# Designing a minibinder for a pyrin domain-containing protein

The target is a pyrin domain-containing protein from Durocryptodira.

Target sequence: IESFVRIGDLLLRALNVLSQEDLKRFQDKLSHSDFEGKCNIPRGLLENANRIDTKNLLMKFYGGDNAVNVTIDVFTQINLRASAAKLREEREKGKKPKVTENPRVSPRAAAAGGETG

Starting binder, the initial template: SNYLSEAQLQQMKDNPVKNTETFIKDPKATADQKAELQKILDRFKAIKVDSKDGEDEFNQAYDELMALAKKIAAQ

The predicted pose of the binder on its target:
Amino acid sequence: IESFVRIGDLLLRALNVLSQEDLKRFQDKLSHSDFEGKCNIPRGLLENANRIDTKNLLMKFYGGDNAVNVTIDVFTQINLRASAAKLREEREKGKKPKVTENPRVSPRAAAAGGETG
Amino acid sequence: SNYLSEAQLQQMKDNPVKNTETFIKDPKATADQKAELQKILDRFKAIKVDSKDGEDEFNQAYDELMALAKKIAAQ
């Protein structure tokens, strides 16, 4: 449940920051999506959709993870690359904790400071 | 003469059905909330989305699902 709600919130936040002009561009491009051979959302459903409607359509037609993938893809196609990058980053944070490449407490550093009273 | 093909209709129904079936099994949902989820699931399966009335009923059930899912997630 939490993952489903989180995805819905991610998508709605991404759509809410769009201008009305960019929302219409997003919806037009979305209605032509050929993502992974899945059916597109018909233009008739998107034509008068607000941002909440659009988020719900994404989730109904593509599910959770694929709704995010389609959204990133459409953002990229309409040159909203910052929006695509931010959504990609926020999605990755929620899937798993980031493991640091260099441990902050390296054994060498801990050994050098290992004298305790 | 529907503006949704049969494949589009099936795709649009399959995801909410699968999501609701998963939510009914979620331990965060109370017994009363699971009963509400079951009613929503039964509506998804019963609604024929071959008319404007059917589409509106499906969308209302989806809105109820979203509101209930948000409530359960916040518990």
């Amino acid at each position: 449940i939490e993952s489903f709600v989180r995805i819905g919130d991610l998508l709605l936040r991404a759509l809410n920051v769009l201008s009305q002009e960019d929302l219409k561009r997003f919806q037009d491009k979305l209605s032509h999506s050929d993502f992974e051979g899945k059916c597109n959302i018909p233009r008739g459903l998107l034509e008068n959709a607000n941002r909440i409607d659009t988020k719900n359509l994404l989730m109904k037609f593509y599910g959770g993870d694929n709704a995010v993938n389609v959204t990133i893809d459409v953002f990229t196609q309409i040159n909203l690359r910052a929006s695509a990058a931010k959504l990609r980053e926020e999605r990755e944070k929620g899937k798993k904790p980031k493991v640091t490449e260099n441990p902050r407490v390296s054994p060498r550093a801990a050994a050098a400071g290992g004298e305790t009273g | 003469s529907n503006y949704l093909s049969e494949a589009q209709l099936q795709q649009m129904k399959d995801n909410p059905v699968k999501n609701t079936e998963t939510f009914i099994k979620d331990p965060k949902a109370t017994a009363d909330q699971k009963a509400e989820l079951q009613k929503i699931l039964d509506r998804f399966k019963a609604i024929k989305v071959d008319s404007k009335d059917g589409e509106d009923e499906f969308n209302q059930a989806y809105d109820e699902l979203m509101a209930l899912a948000k409530k359960i997630a916040a518990q």

Every structure and outcome here comes from computation, with nothing measured in a laboratory.

## Binder helices 1 and 3

Might a mutant with I to M at position 72 be expected to bind more poorly?

Prediction: No; binding should be similar, and the template stays. Either hydrophobic side chain rests against target I1 from helix 3. Binder A69 gains contact with that residue, while binder D26 loses its hydrogen bond to it.

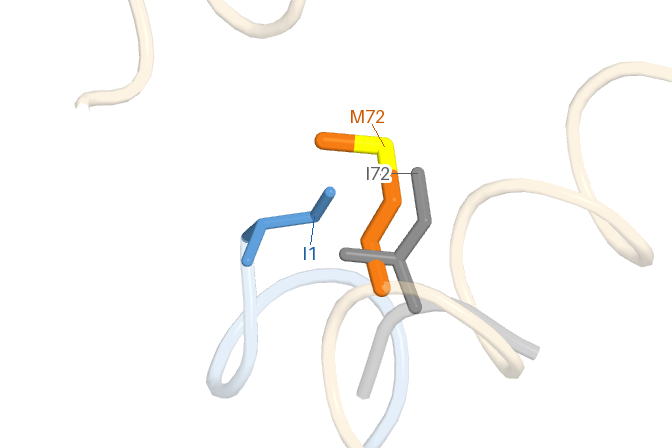
I to M at position 72 beside target I1, with the old side chain gray, the new one orange and the target blue. In every panel, a dashed line is a polar contact in that particular model; the discussion ignores those that don't recur across predictions.

Does combining M to D at position 12, P to D at 16 and Y to W at 62 compromise binding?

Prediction: Yes, severely. On helix 1, binder D12 loses methionine's contact with target F61, and D16 finds no steady partner. On helix 3, W62 keeps target K60 and trades N56 for F4 and M59. Placing a charge beside a hydrophobic ring may be costly, but no substitution is tested alone.

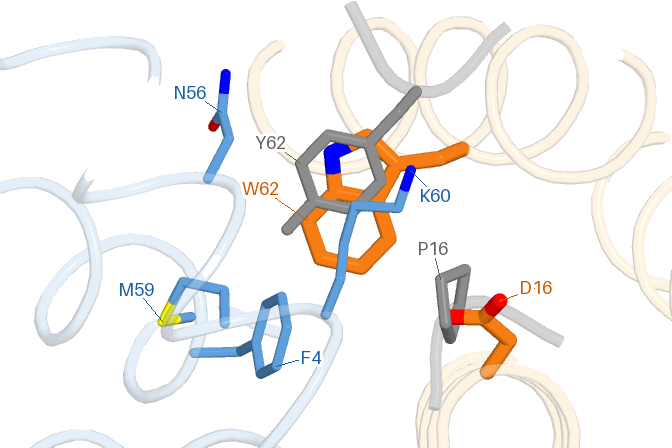
Y to W at position 62 and P to D at 16, with target F4, N56, M59 and K60.

With Q to F at position 11 and K to H at 28, does the mutant bind more tightly than the template?

Prediction: No; modelled binding is weaker. Binder F11 touches more of the target but cannot make glutamine's hydrogen bonds to the backbone of target C39 and F61. In the binder's loop, H28 loses the salt bridge to target E2. Either polar loss could outweigh the added packing.

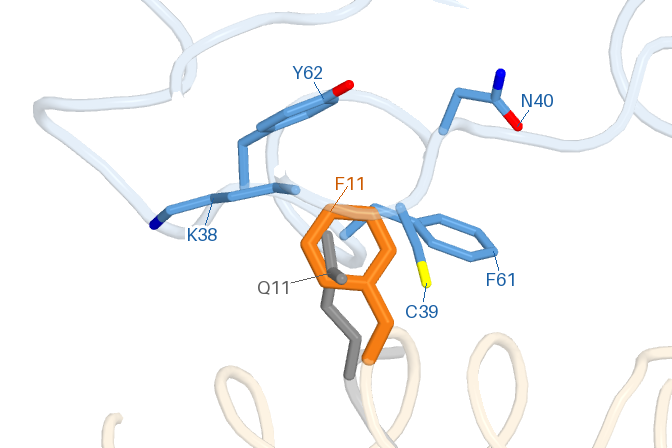
Q to F at position 11, with target K38, C39, N40, F61 and Y62.

Are N to G at position 19, E to A at 55 and K to Y at 70 together deleterious?

Prediction: No, they are about neutral, and the template stays. Binder G19 gives up target F4, while position 55 has little contact to lose. Binder Y70 keeps target V5 and adds a hydrogen bond to D9, so gains and losses may cancel.

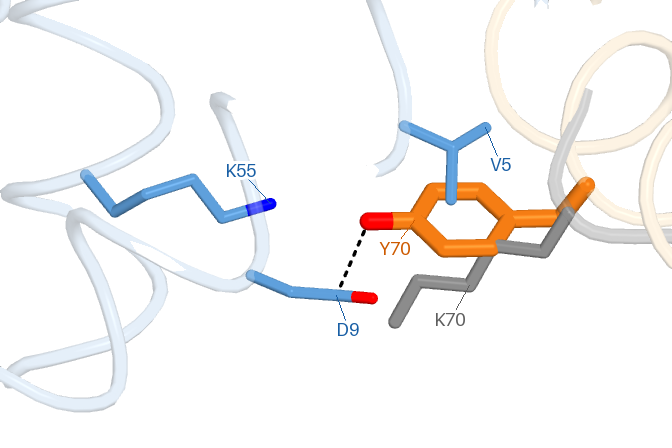
K to Y at position 70, with target V5, D9 and K55.

## Around target K60

Does Y to P at position 62 tend to improve or spoil binding?

Prediction: It is expected to spoil it badly. Proline still touches target K60 but not N56, and binder N59 loses its hydrogen bond to K60. Proline lacks both an aromatic ring and a backbone NH, so it may reduce packing and strain helix 3.

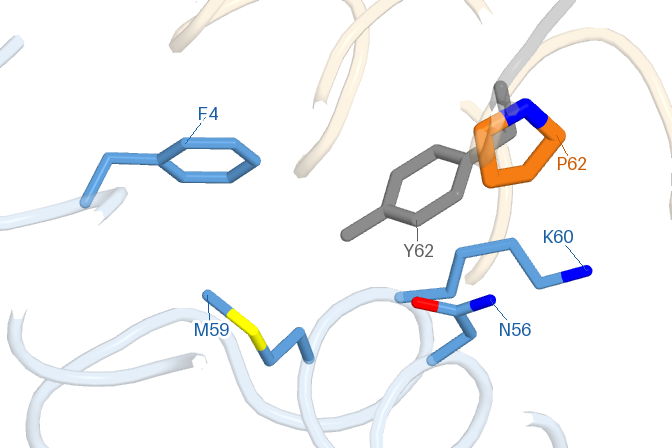
Y to P at position 62, with target F4, N56, M59 and K60.

Might N to I at position 19 with N to W at 59 give poorer binding?

Prediction: Yes, far poorer binding is expected. In the template, binder N19 touches target F4 and binder N59 hydrogen-bonds to target K60. The mutant cannot be placed reliably, so its contacts offer no explanation.

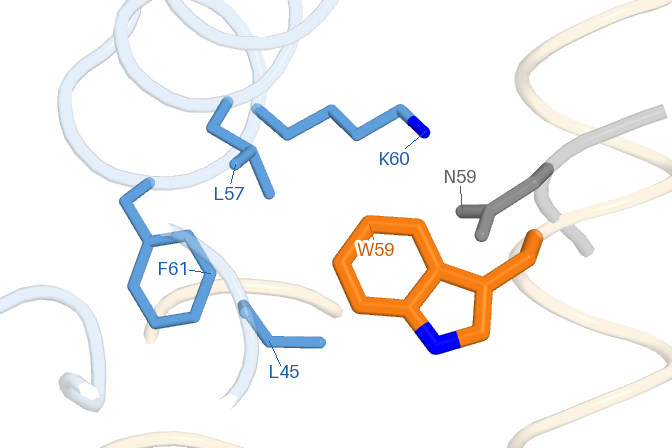
N to W at position 59, with target L45, L57, K60 and F61.

Does Y to I at position 62 compromise binding?

Prediction: Yes, greatly, and no dependable bound arrangement emerges. Tyrosine lies against target N56 and K60, and isoleucine's failure to replace it suggests that hydrophobicity alone is insufficient here.

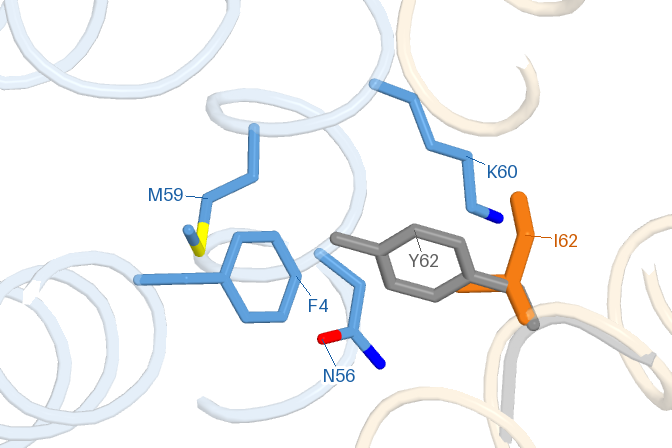
Y to I at position 62, laid onto the template's pose, with target F4, N56, M59 and K60.

Does N to T at position 15 give tighter binding than the template?

Prediction: No; computed binding is weaker. From helix 1, binder N15 hydrogen-bonds to the backbone of target K60 and F61 and touches G63. Threonine engages only K60, probably because its short hydroxyl side chain cannot bridge the backbone as an amide does.

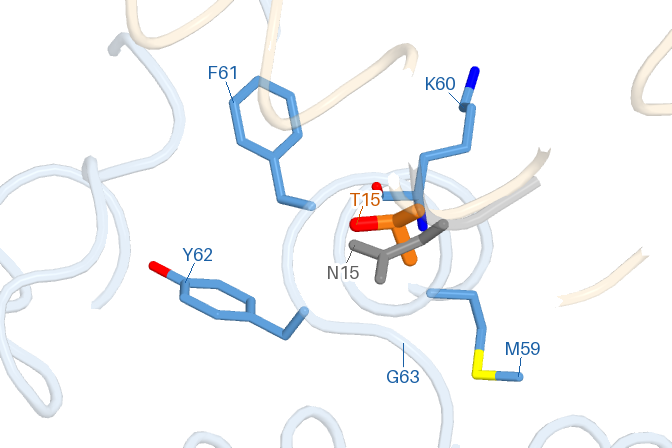
N to T at position 15, with target M59 through G63.

Is Y to M at position 3, paired with N to T at 15, deleterious?

Prediction: Yes, it is. Binder Y3, in a loop, only grazes target P42, and methionine makes no lasting contact. This time binder T15 hydrogen-bonds to target F61 but not K60, again supplying only part of asparagine's bridge.

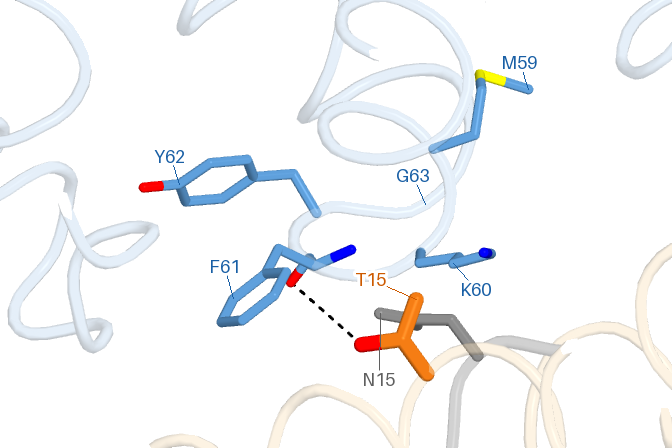
N to T at position 15, near target K60, F61 and Y62.

## Target I1 to V5 and the surface around K60 and F61

Do F to W at position 23, Y to S at 62 and A to Y at 69 together improve or spoil binding?

Prediction: They should spoil it severely, and the modelled placement is uncertain. In the template, binder F23 and A69 both meet target F4. Larger rings might crowd it, while serine removes the ring beside target K60, but these effects cannot be separated.

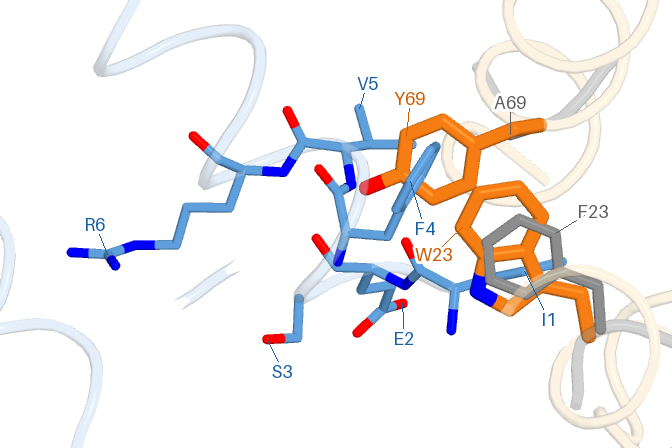
A to Y at position 69 and F to W at 23, laid onto the template's pose, with target I1 through R6.

Might F to Y at position 58 with Y to E at 62 weaken binding?

Prediction: Yes, much poorer binding is expected. On helix 3, Y58 firms up a marginal contact with target K60, and E62 forms a salt bridge with the same lysine. Pairing charges apparently does not make up for losing the aromatic ring.

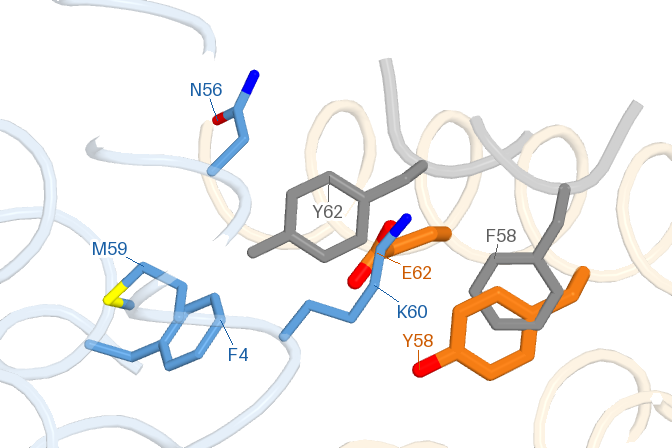
Y to E at position 62 and F to Y at 58, with target F4, N56, M59 and K60.

Is binding compromised by Q to N at position 11, Y to L at 62 and K to E at 70?

Prediction: Yes, heavily, leaving no trustworthy complex to inspect. The shorter binder N11 might miss the backbone of target C39 and F61, and E70 reverses a charge beside target V5. Losing the ring at binder position 62 would also fit the earlier mutants.

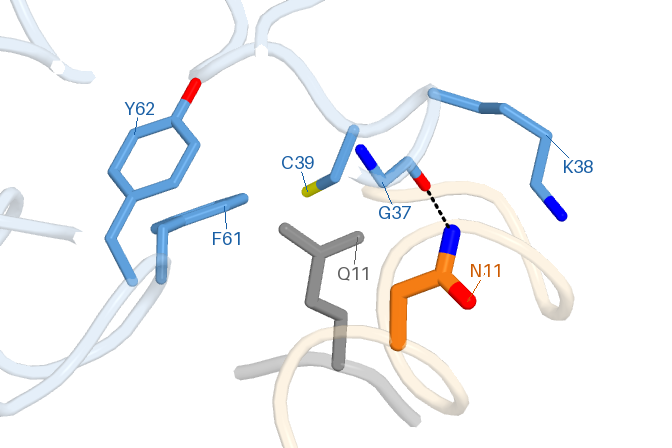
Q to N at position 11, with target G37, K38, C39, F61 and Y62.

With L to I at position 4, N to I at 19 and A to R at 73, does the mutant bind more tightly?

Prediction: No, modelled binding is essentially unchanged, and the template stays. Binder I4 loosens the loop's contact with target P42, L45 and F61; binder I19 keeps target F4; and binder R73 trades target V5 for I1. Binder N15 loses its hydrogen bonds, and the contacts do not explain why that is tolerated. The tolerance of I19 does suggest that W59 causes the earlier drop.

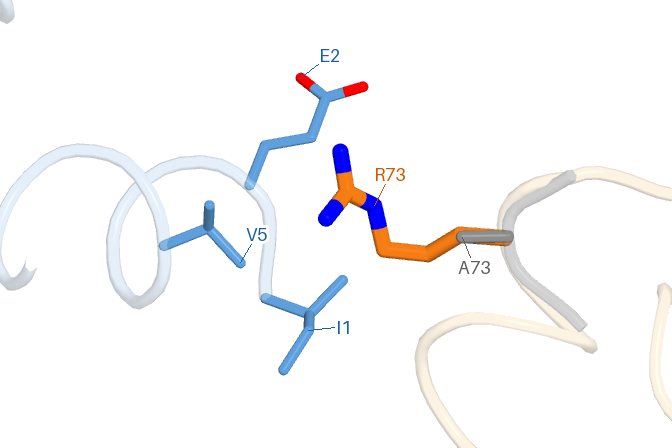
A to R at position 73, with the template laid onto the new pose beside target I1, E2 and V5.

Is F to Y at position 58 with A to I at 69 deleterious?

Prediction: No; it is advantageous, and this mutant becomes the template. Binder Y58 settles against target K60, and binder I69 reaches target V5 as well as F4, plausibly filling hydrophobic space that alanine leaves open. Either could supply the gain, which comes despite lost contacts, including that of binder Y62 with target N56.

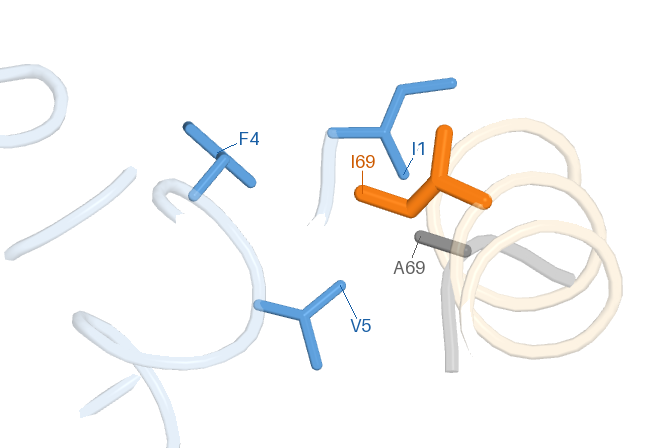
A to I at position 69, with target I1, F4 and V5.

On this template, does Y to W at position 62 tend to improve or spoil binding?

Prediction: It should improve it, and W62 is carried forward. The broader ring keeps target K60 and adds M59, while binder A73 touches target V5. The earlier failure involving W62 therefore probably reflects the accompanying aspartates, although the template differs.

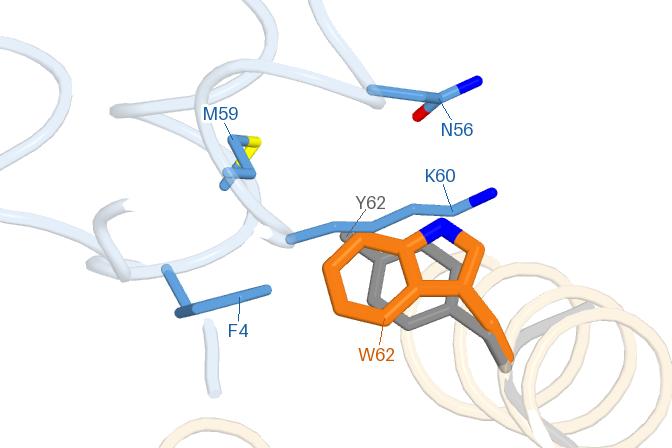
Y to W at position 62, with target F4, N56, M59 and K60.

Might a mutant with Q to E at position 8, P to M at 16 and W to F at 62 bind more poorly?

Prediction: No; it should bind better, and all three substitutions are kept. On helix 1, E8 retains target C39, P42 and F61 but loses a hydrogen bond to the N40 backbone. Binder M16 newly reaches target F4 and may suit a helix better than proline. Binder F62 stays against target K60, exchanging M59 for N56. No single substitution can be credited.

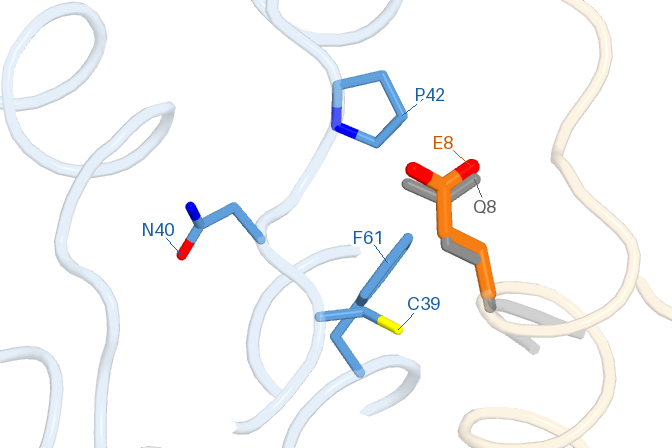
Q to E at position 8, with target C39, N40, P42 and F61.

## The whole interface

The best design carries E8, M16, Y58, F62 and I69 and is predicted to bind far better than the start.

Final sequence: SNYLSEAELQQMKDNMVKNTETFIKDPKATADQKAELQKILDRFKAIKVDSKDGEDEYNQAFDELMALIKKIAAQ

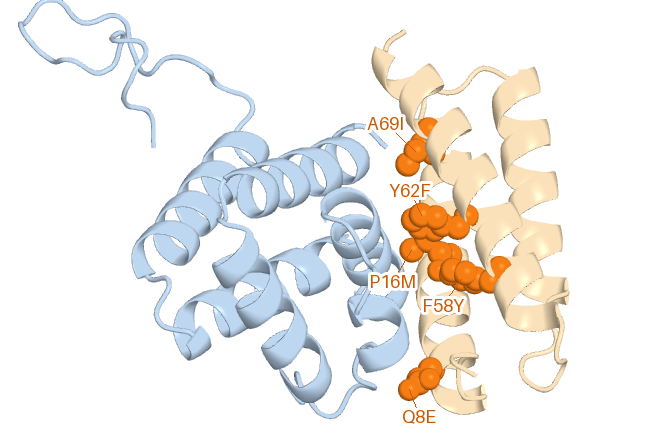
The final complex, with the target pale blue, the binder pale orange and side chains that differ from the start as orange spheres.

The predictions favor an aromatic residue at binder position 62 against target K60, supported by binder Y58 and the polar N59. They also favor hydrophobic cover for target I1, F4 and V5, supplied by binder M16, F23, M66, I69 and I72. Around target F61, the favored binder keeps nonpolar L4 and M12, with amides at 11 and 15 to hydrogen-bond to the target backbone. Binder K28 pairs with target E2.

The clearest choices to avoid are proline or isoleucine at binder position 62 and threonine at 15. Other nonaromatic residues at 62, aspartates at 12 and 16, and tryptophan at 59 also look unfavorable, though they appear only alongside other substitutions.